# Design review: a minibinder against YggN

The target is the uncharacterized protein YggN from Escherichia coli O6:H1.

Target sequence: MMRKMLLAAALSVTAMTAHADYQCSVTPRDDVIVSPQTVQVKGENGNLVITPDGNVMYNGKQYSLNAAQREQAKDYQAELRSTLPWIDEGAKSRVEKARIALDKIIVQEMGESSKMRSRLTKLDAQLKEQMNRIIETRSDGLTFHYKAIDQVRAEGQQLVNQAMGGILQDSINEMGAKAVLKSGGNPLQNVLGSLGGLQSSIQTEWKKQEKDFQQFGKDVCSRVVTLEDSRKALVGNLK

Starting binder sequence: NNNDDGETDDEKKIKEEIIKFIQSLIKGLLLLIDRVMKFFGRGDITYEDAEEKAKEFVEEFRKML

Backbone model:
Amino acid sequence: MMRKMLLAAALSVTAMTAHADYQCSVTPRDDVIVSPQTVQVKGENGNLVITPDGNVMYNGKQYSLNAAQREQAKDYQAELRSTLPWIDEGAKSRVEKARIALDKIIVQEMGESSKMRSRLTKLDAQLKEQMNRIIETRSDGLTFHYKAIDQVRAEGQQLVNQAMGGILQDSINEMGAKAVLKSGGNPLQNVLGSLGGLQSSIQTEWKKQEKDFQQFGKDVCSRVVTLEDSRKALVGNLK
Amino acid sequence: NNNDDGETDDEKKIKEEIIKFIQSLIKGLLLLIDRVMKFFGRGDITYEDAEEKAKEFVEEFRKML
Repeated sequence: MMRKMLLAAALSVTAMTAHADYQCSVTPRDDVIVSPQTVQVKGENGNLVITPDGNVMYNGKQYSLNAAQREQAKDYQAELRSTLPWIDEGAKSRVEKARIALDKIIVQEMGESSKMRSRLTKLDAQLKEQMNRIIETRSDGLTFHYKAIDQVRAEGQQLVNQAMGGILQDSINEMGAKAVLKSGGNPLQNVLGSLGGLQSSIQTEWKKQEKDFQQFGKDVCSRVVTLEDSRKALVGNLK
Repeated sequence: NNNDDGETDDEKKIKEEIIKFIQSLIKGLLLLIDRVMKFFGRGDITYEDAEEKAKEFVEEFRKML
């Protein structure tokens, strides 16, 4: 059995890149179902059910635990309970911050009436809805759906492509036609200046947001690696 | 173009700058999605990959013009 507990590899070939990518060695292979009574971890690694008091059922068998094992089980289920909402809220908060920052730039450079604003607001809502398929909140808890991740990635990319196609067409129609129709003075230079300002402002904002996303991603990976280590230790000690 | 009145050339310049703006926006949004997927161990898009995908998108749009 090969276990990849590798730390994220540094991309040394990109010495000039300010934002070198990291990789997390852990890939989720189980659903996590959180309720007041239990945390259930179910999937490719079996069916693990843990109570807040540290009682453990694994693959349908109740296990007798010593004090150390019980403390391990309590800590593991508690950490799952705190980590999953933290990931969900942290990811959605960052998407929202990106939307707000982009909206401010659009208002500054294109005006409050730009159709781009409503399209970005709709895209933000659609992306958050897709994220809800991965971490589903219920009135009594939440469920992490590990099989939804690849679907959300693919559909998220499609949503971006569709939204950007509409924004691109609207922008060309709105600015190109008005610039041509209003030929007095130097309107072309003003339009090109505004577009150059918009591109520069967005590039600067993405660099700022990328730093925060990279740090959050590293923090998430650290907690996920610790959780996987805890799961393996707990399950490996069951006899 | 059949008749070049200068405003046709100006219109092309405006379109090119809009395309560059959208390309930058697409690249950033693709990276955003990938970073969210990295929280779940699925992200695999580099900065260069996102730039290439954004270029491919705008090139497909240019074919429609």

All structures and binding effects described here come from computation, not from measurement.

## Round 1: L31H+F40W+R42Q

The starting design is the first reference. The mutations replace binder L31 and F40 in helix 1 and R42 in the following loop, none of which has assignable contacts because the binder cannot be placed reliably on the target.

Predicted binding is reduced, and the reference stays. The variant's placement is also uncertain, so contacts cannot explain the loss.

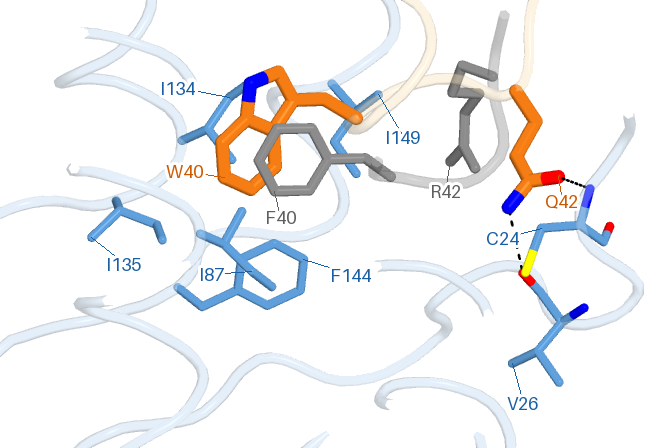
F40W+R42Q near target I87, I134, F144 and I149, with old side chains gray, new ones orange and target residues blue. In every panel, a dashed line is a polar contact in that particular model; the discussion ignores those that don't recur across predictions.

## Round 2: E17I+K20Q

Two charged residues in binder helix 1, neither with a known partner, give way to a hydrophobic isoleucine and a neutral glutamine.

The pair slightly reduces predicted binding and is dropped. There is still no dependable model of the complex to suggest why.

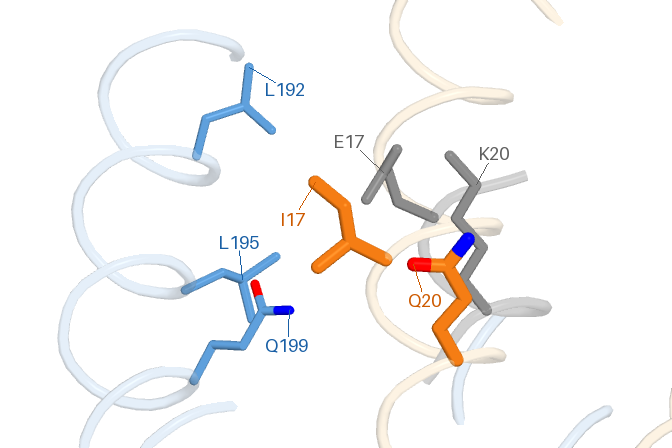
E17I+K20Q with target L192, L195 and Q199.

## Round 3: K20N+M37Y

In binder helix 1, K20 becomes a shorter amide and M37 an aromatic. The contacts of both old residues are undefined.

Predicted binding is essentially unchanged, so the starting design remains the reference. With the binder's position unresolved, this says little about either site.

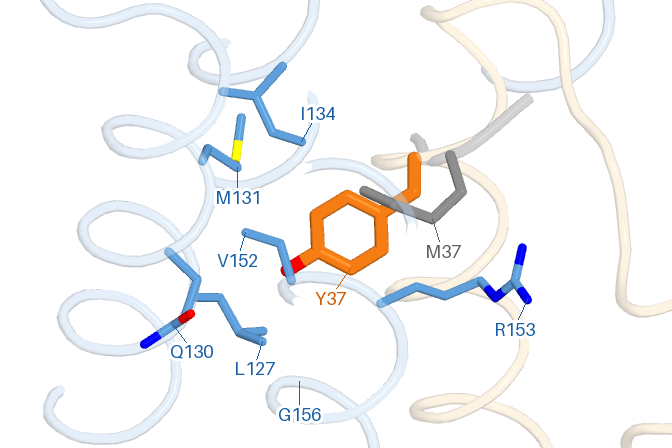
M37Y among target M131, I134, V152 and R153.

## Round 4: I22L+G28F+F57V

Binder I22 and G28 lie in helix 1 and F57 in helix 2, all without established contacts. The mutations move a branch point, add a ring where there was no side chain, and remove a ring elsewhere.

Predicted binding is greatly improved, and this variant becomes the reference. The binder now takes a defined position. Its F28 nestles among target A98, L102, I202, E205 and W206, while L22 meets target I167 and L168, and V57 rests against target N161.

F28 plausibly fills a largely hydrophobic pocket that glycine would leave empty, and replacing glycine may also steady the helix. Because the three mutations arrive together, none can be given the credit alone.

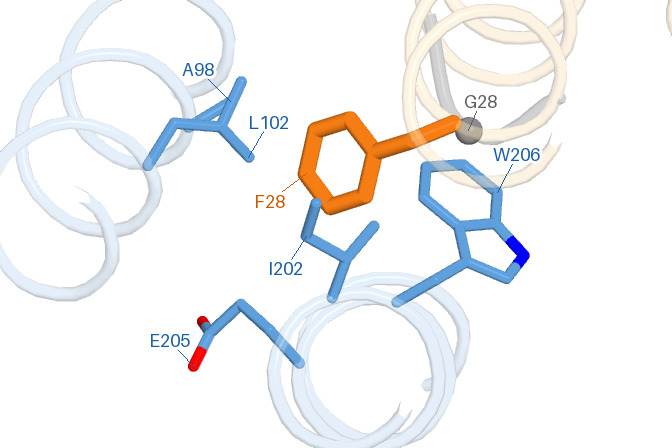
G28F with target A98, L102, I202, E205 and W206.

## Round 5: K13M+F61L

Binder K13, early in helix 1, lies against target L192. F61, in helix 2, covers target M164, G165 and L168.

No appreciable change in predicted binding follows, and the reference is kept. M13 retains target L192, and L61 retains target M164 and L168 but not G165. Binder E17 loses its hydrogen bonds to target Q199, while S24 gains one to target Q203. Keeping the main hydrophobic partners may be why the exchange is neutral.

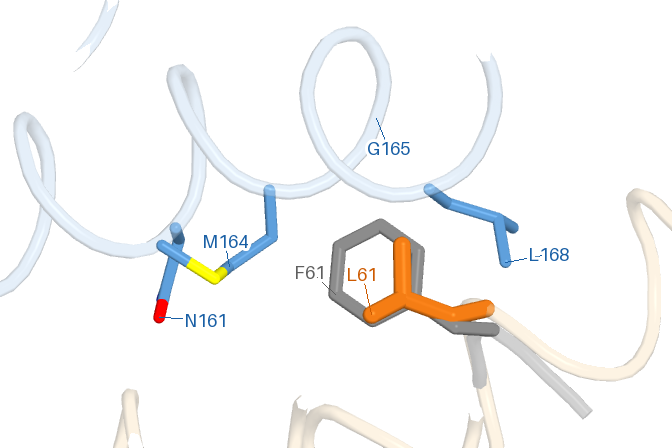
F61L beside target N161, M164, G165 and L168.

## Round 6: F21M+F61L

Binder F21, midway along helix 1, contacts target M116, I167, L198 and I202. F61 again starts against target M164, G165 and L168.

This pair slightly improves predicted binding and is carried into the new reference. M21 keeps only target M116 and L198, and L61 keeps target M164 and L168. Binder I18 picks up target M175, and S24 replaces E17 and K20 as the partner of target Q199. The smaller side chains may let the helices settle differently, but the contacts offer no clear cause for the gain.

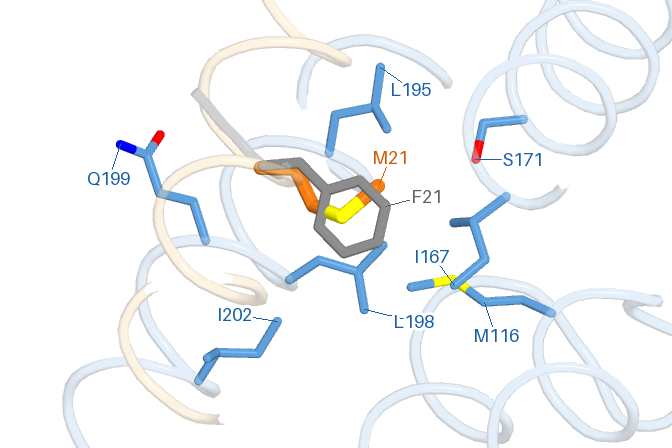
F21M among target M116, I167, L198 and I202.

## Round 7: I19L+M21F+S24A

All three sites are in binder helix 1. I19 only grazes target L168, and M21 touches target M116 and L198. S24 sits against target Q199 and I202 and hydrogen-bonds to target Q203.

Predicted binding stays about level, and the mutations are not kept. L19 remains peripheral, F21 reaches target I202, and A24 loses the hydrogen bond and most of its packing. Binder E17 regains its hydrogen bonds to target Q199. The serine's bond therefore seems either dispensable or offset by these gains.

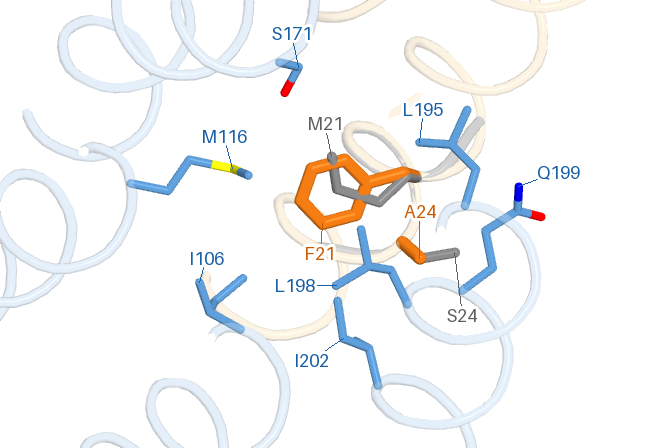
M21F+S24A with target M116, L198, Q199 and I202.

## Round 8: I18E+K53R

Binder I18, in helix 1, fits against target S171, I172, M175 and L195. K53, in helix 2, is at the edge of contact with target Q157.

The result is reduced predicted binding, leaving the reference in place. E18 hydrogen-bonds to target S171 and still meets L195, but gives up I172 and M175. R53 stays marginal, and binder D44 loses a salt bridge to target R153. A carboxylate in a mostly nonpolar patch is the likely cost, since a hydrogen bond seldom repays the removal of water from a charge, although I18E is not tested alone.

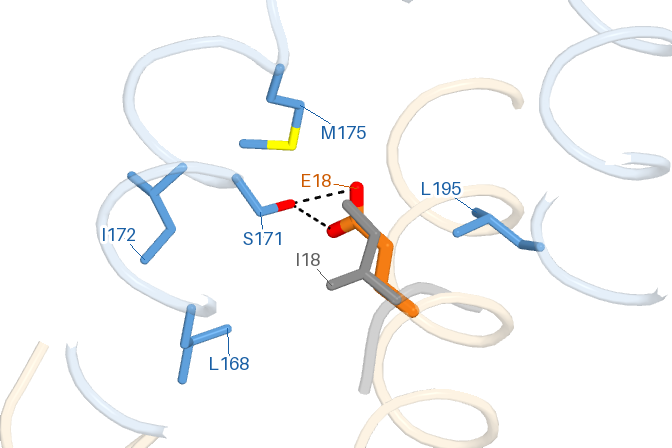
I18E with target S171, I172, M175 and L195.

## Round 9: K13Y+F39I+K53N

Binder F39, near the end of helix 1, spans target A91, R94, F213, F216 and G217. Binder K13 and K53 merely brush target L192 and Q157, respectively.

Predicted binding is effectively unchanged, as is the reference. I39 holds target A91, F213 and F216, Y13 leans on target L192, and N53 has no lasting partner. A smaller hydrophobic residue appears adequate at position 39, though the tyrosine's added contact could mask a loss.

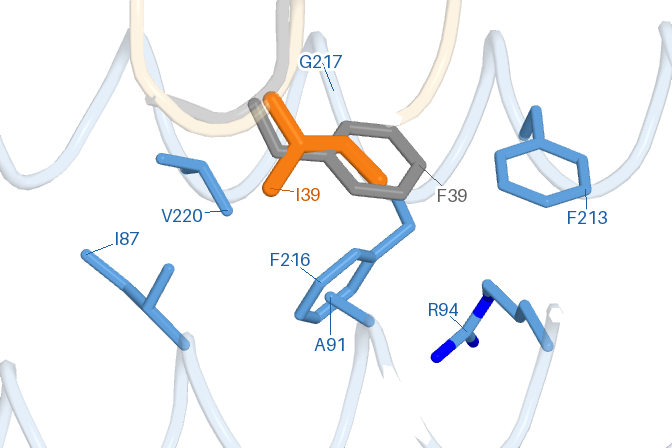
F39I among target A91, R94, F213, F216 and G217.

## Round 10: I18L+K53Q+L65Y

Binder I18 contacts target S171, I172, M175 and L195, and K53 skims target Q157. L65, the binder's last residue, lies on target L168.

Together the mutations reduce predicted binding and are set aside. L18 keeps target L195 but trades its other partners for L168. Y65 touches target L168 and I172, and Q53 stays on the fringe.

Both substitutions at position 18 lose its contacts with target I172 and M175. This suggests that isoleucine's shape matters as well as its hydrophobicity, with the caveat that both variants also change position 53.

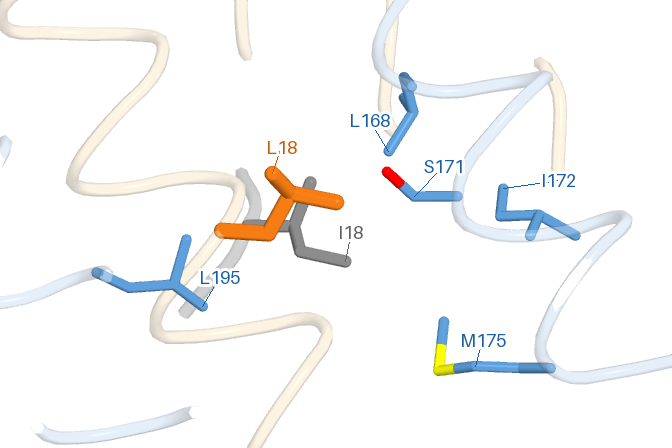
I18L beside target L168, S171, I172, M175 and L195.

## Round 11: M21F+R42G

Binder M21 touches target M116 and L198. In the binder's loop, R42 lies against target I149, forms a salt bridge with target D150 and hydrogen-bonds to the backbone of target P28. Its own backbone bonds to target R153.

Predicted binding holds about steady, and the reference is retained. G42 keeps only faint contact with target I149 and R153, while F21 adds target I202 and binder E17 bonds again to target Q199. The loop's polar interactions may be worth little in competition with water, or the gains along helix 1 may compensate.

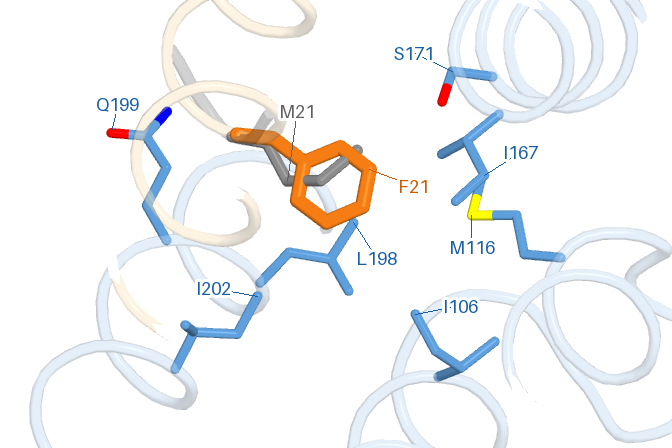
M21F with target M116, L198, Q199 and I202.

## Round 12: K15M+S24L

In binder helix 1, K15 just reaches target I172. S24 contacts target Q199 and I202 and hydrogen-bonds to target Q203.

Predicted binding is reduced, so neither mutation is carried forward. M15 sits more firmly on target I172, whereas L24 keeps only target Q199. Losing the hydrogen bond is probably not the whole reason, because alanine loses it too in round 7 without a net penalty. Leucine may be too bulky here, though a cost from K15M cannot be excluded.

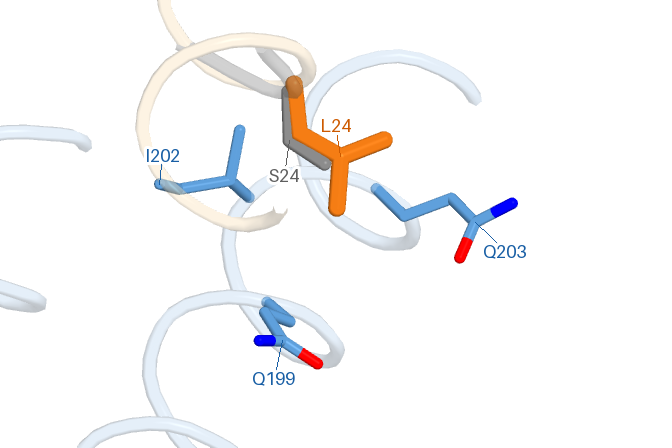
S24L next to target Q199, I202 and Q203.

## Round 13: M21F+I45M

Binder M21 starts against target M116 and L198. I45, in the loop between the helices, has no persistent contact with the target.

A slight improvement in predicted binding makes this the new reference. F21 adds target I202, and M45 lightly touches target Q157. Binder K13 and L25 gain target L192 and I167, respectively, and R35 forms a salt bridge with target E210. Since the combinations containing M21F in rounds 7 and 11 are neutral, the benefit may reflect small, distributed adjustments and cannot be assigned to the ring.

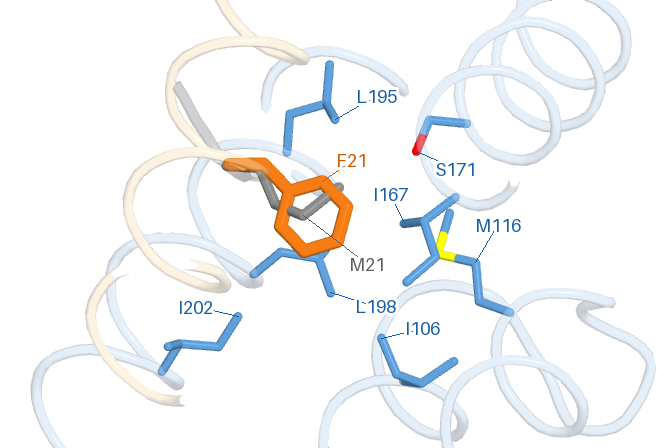
M21F among target M116, I167, L198 and I202.

## Round 14: F21M+Y47D

Binder F21 contacts target M116, L198 and I202. Y47, in helix 2, rests on target W206.

The pair leaves predicted binding about the same and is not adopted. M21 loses target I202, while D47 leaves target W206 and brings its negative charge near target E210. Binder K15, T46 and K53 gain contacts with target I172, T17 and Q157, respectively, which may balance these drawbacks.

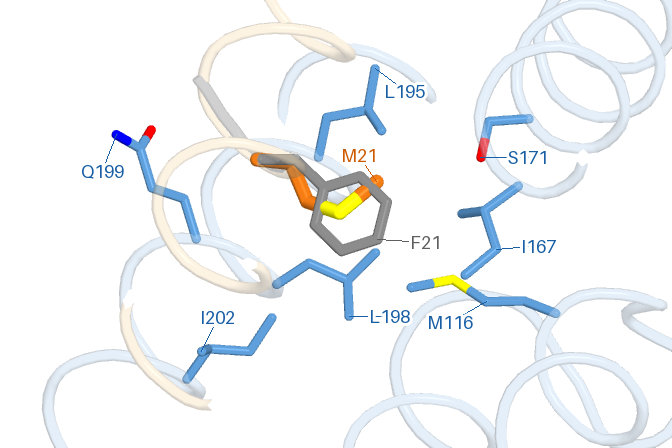
F21M beside target M116, L198 and I202.

## Round 15: F21M+L29F

Binder L29, in helix 1, sits between target L123 and V160. F21 again begins against target M116, L198 and I202.

Predicted binding shows no real change, and the reference stands. F29 extends to target L102, L120 and L127 as well, but M21 loses target I202. Binder L25 also loses target I167, and L32 loses target V95 and A98. The larger ring seems to fit, with packing redistributed for no net benefit.

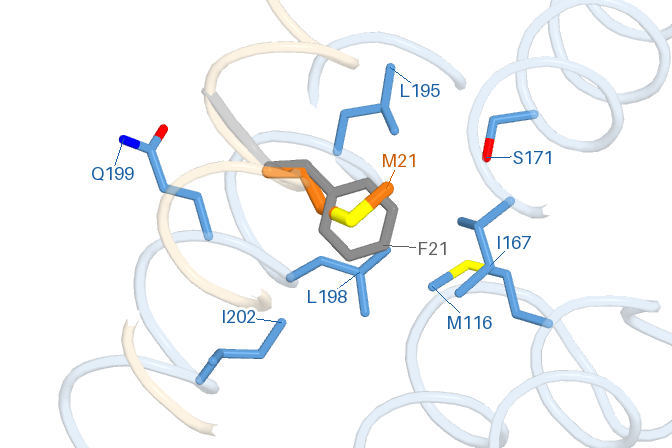
F21M with target M116, I167, L198 and I202.

## Round 16: L25A+Y47F

Binder L25, in helix 1, is surrounded by target L102, L120, M164, I167 and I202. Y47 lies against target W206.

Predicted binding is about unchanged, and the reference is kept. F47 preserves the contact with target W206, suggesting that the hydroxyl is unnecessary. A25 scarcely reaches target M164 and I202. Binder T46 and E48 gain hydrogen bonds to the backbone of target M1, but the contacts do not convincingly explain why so much lost packing is tolerated.

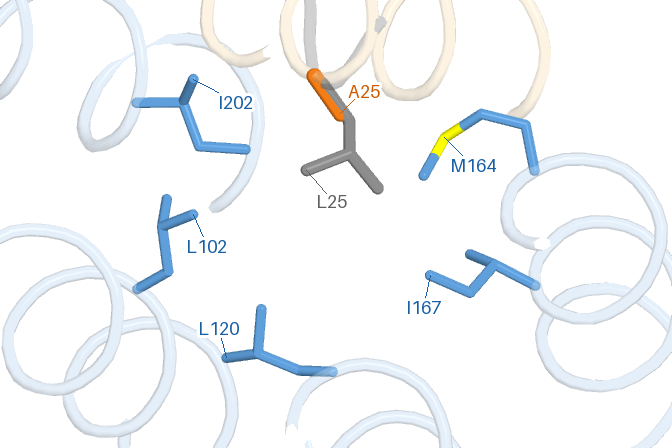
L25A among target L102, L120, M164, I167 and I202.

## The best design and what the target wants

The best design overall is the round 13 variant, whose predicted binding is greatly improved over the start and whose interface is modelled with confidence. It carries I22L+G28F+I45M+F57V+F61L, with position 21 back at phenylalanine.

Final binder sequence: NNNDDGETDDEKKIKEEIIKFLQSLIKFLLLLIDRVMKFFGRGDMTYEDAEEKAKEVVEELRKML

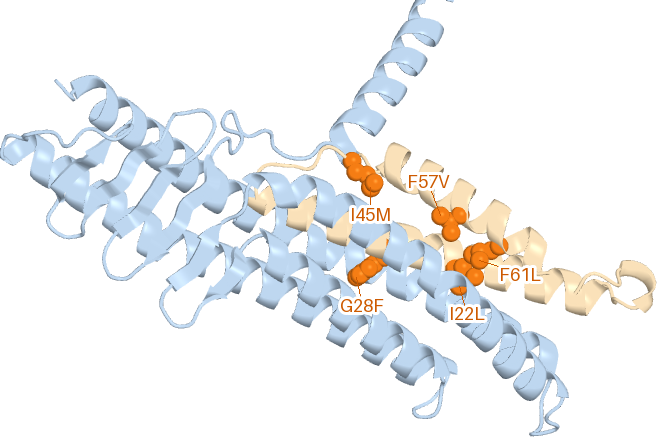
The whole final complex, with the target pale blue, the binder pale orange and side chains that differ from the start as orange spheres.

The predictions favor a long helix with a continuous hydrophobic face. The largest gain comes from a combination: binder F28 in the pocket lined by target A98, L102, I202 and W206, binder L22 against target I167 and L168, and the small V57 on helix 2. Isoleucine appears preferred at binder position 18, beside target I172 and L195, as does a small residue at position 24.

Further along that face, binder L32, I33, M37 and F40 meet nonpolar target residues including V95, L127, I134 and F144, although their individual importance is untested. Within the combinations tried, binder position 21 accepts phenylalanine or methionine, positions 29 and 61 accept leucine or phenylalanine, and position 39 accepts phenylalanine or isoleucine. Binder R35, K38 and R42 supply modelled salt bridges, but R42, like L25 and Y47, can be replaced alongside another mutation with little predicted effect.

The predictions argue against returning to glycine at position 28, placing a charge or a differently branched side chain at position 18, and adding bulk at position 24. Each caution is inferred from variants with several mutations.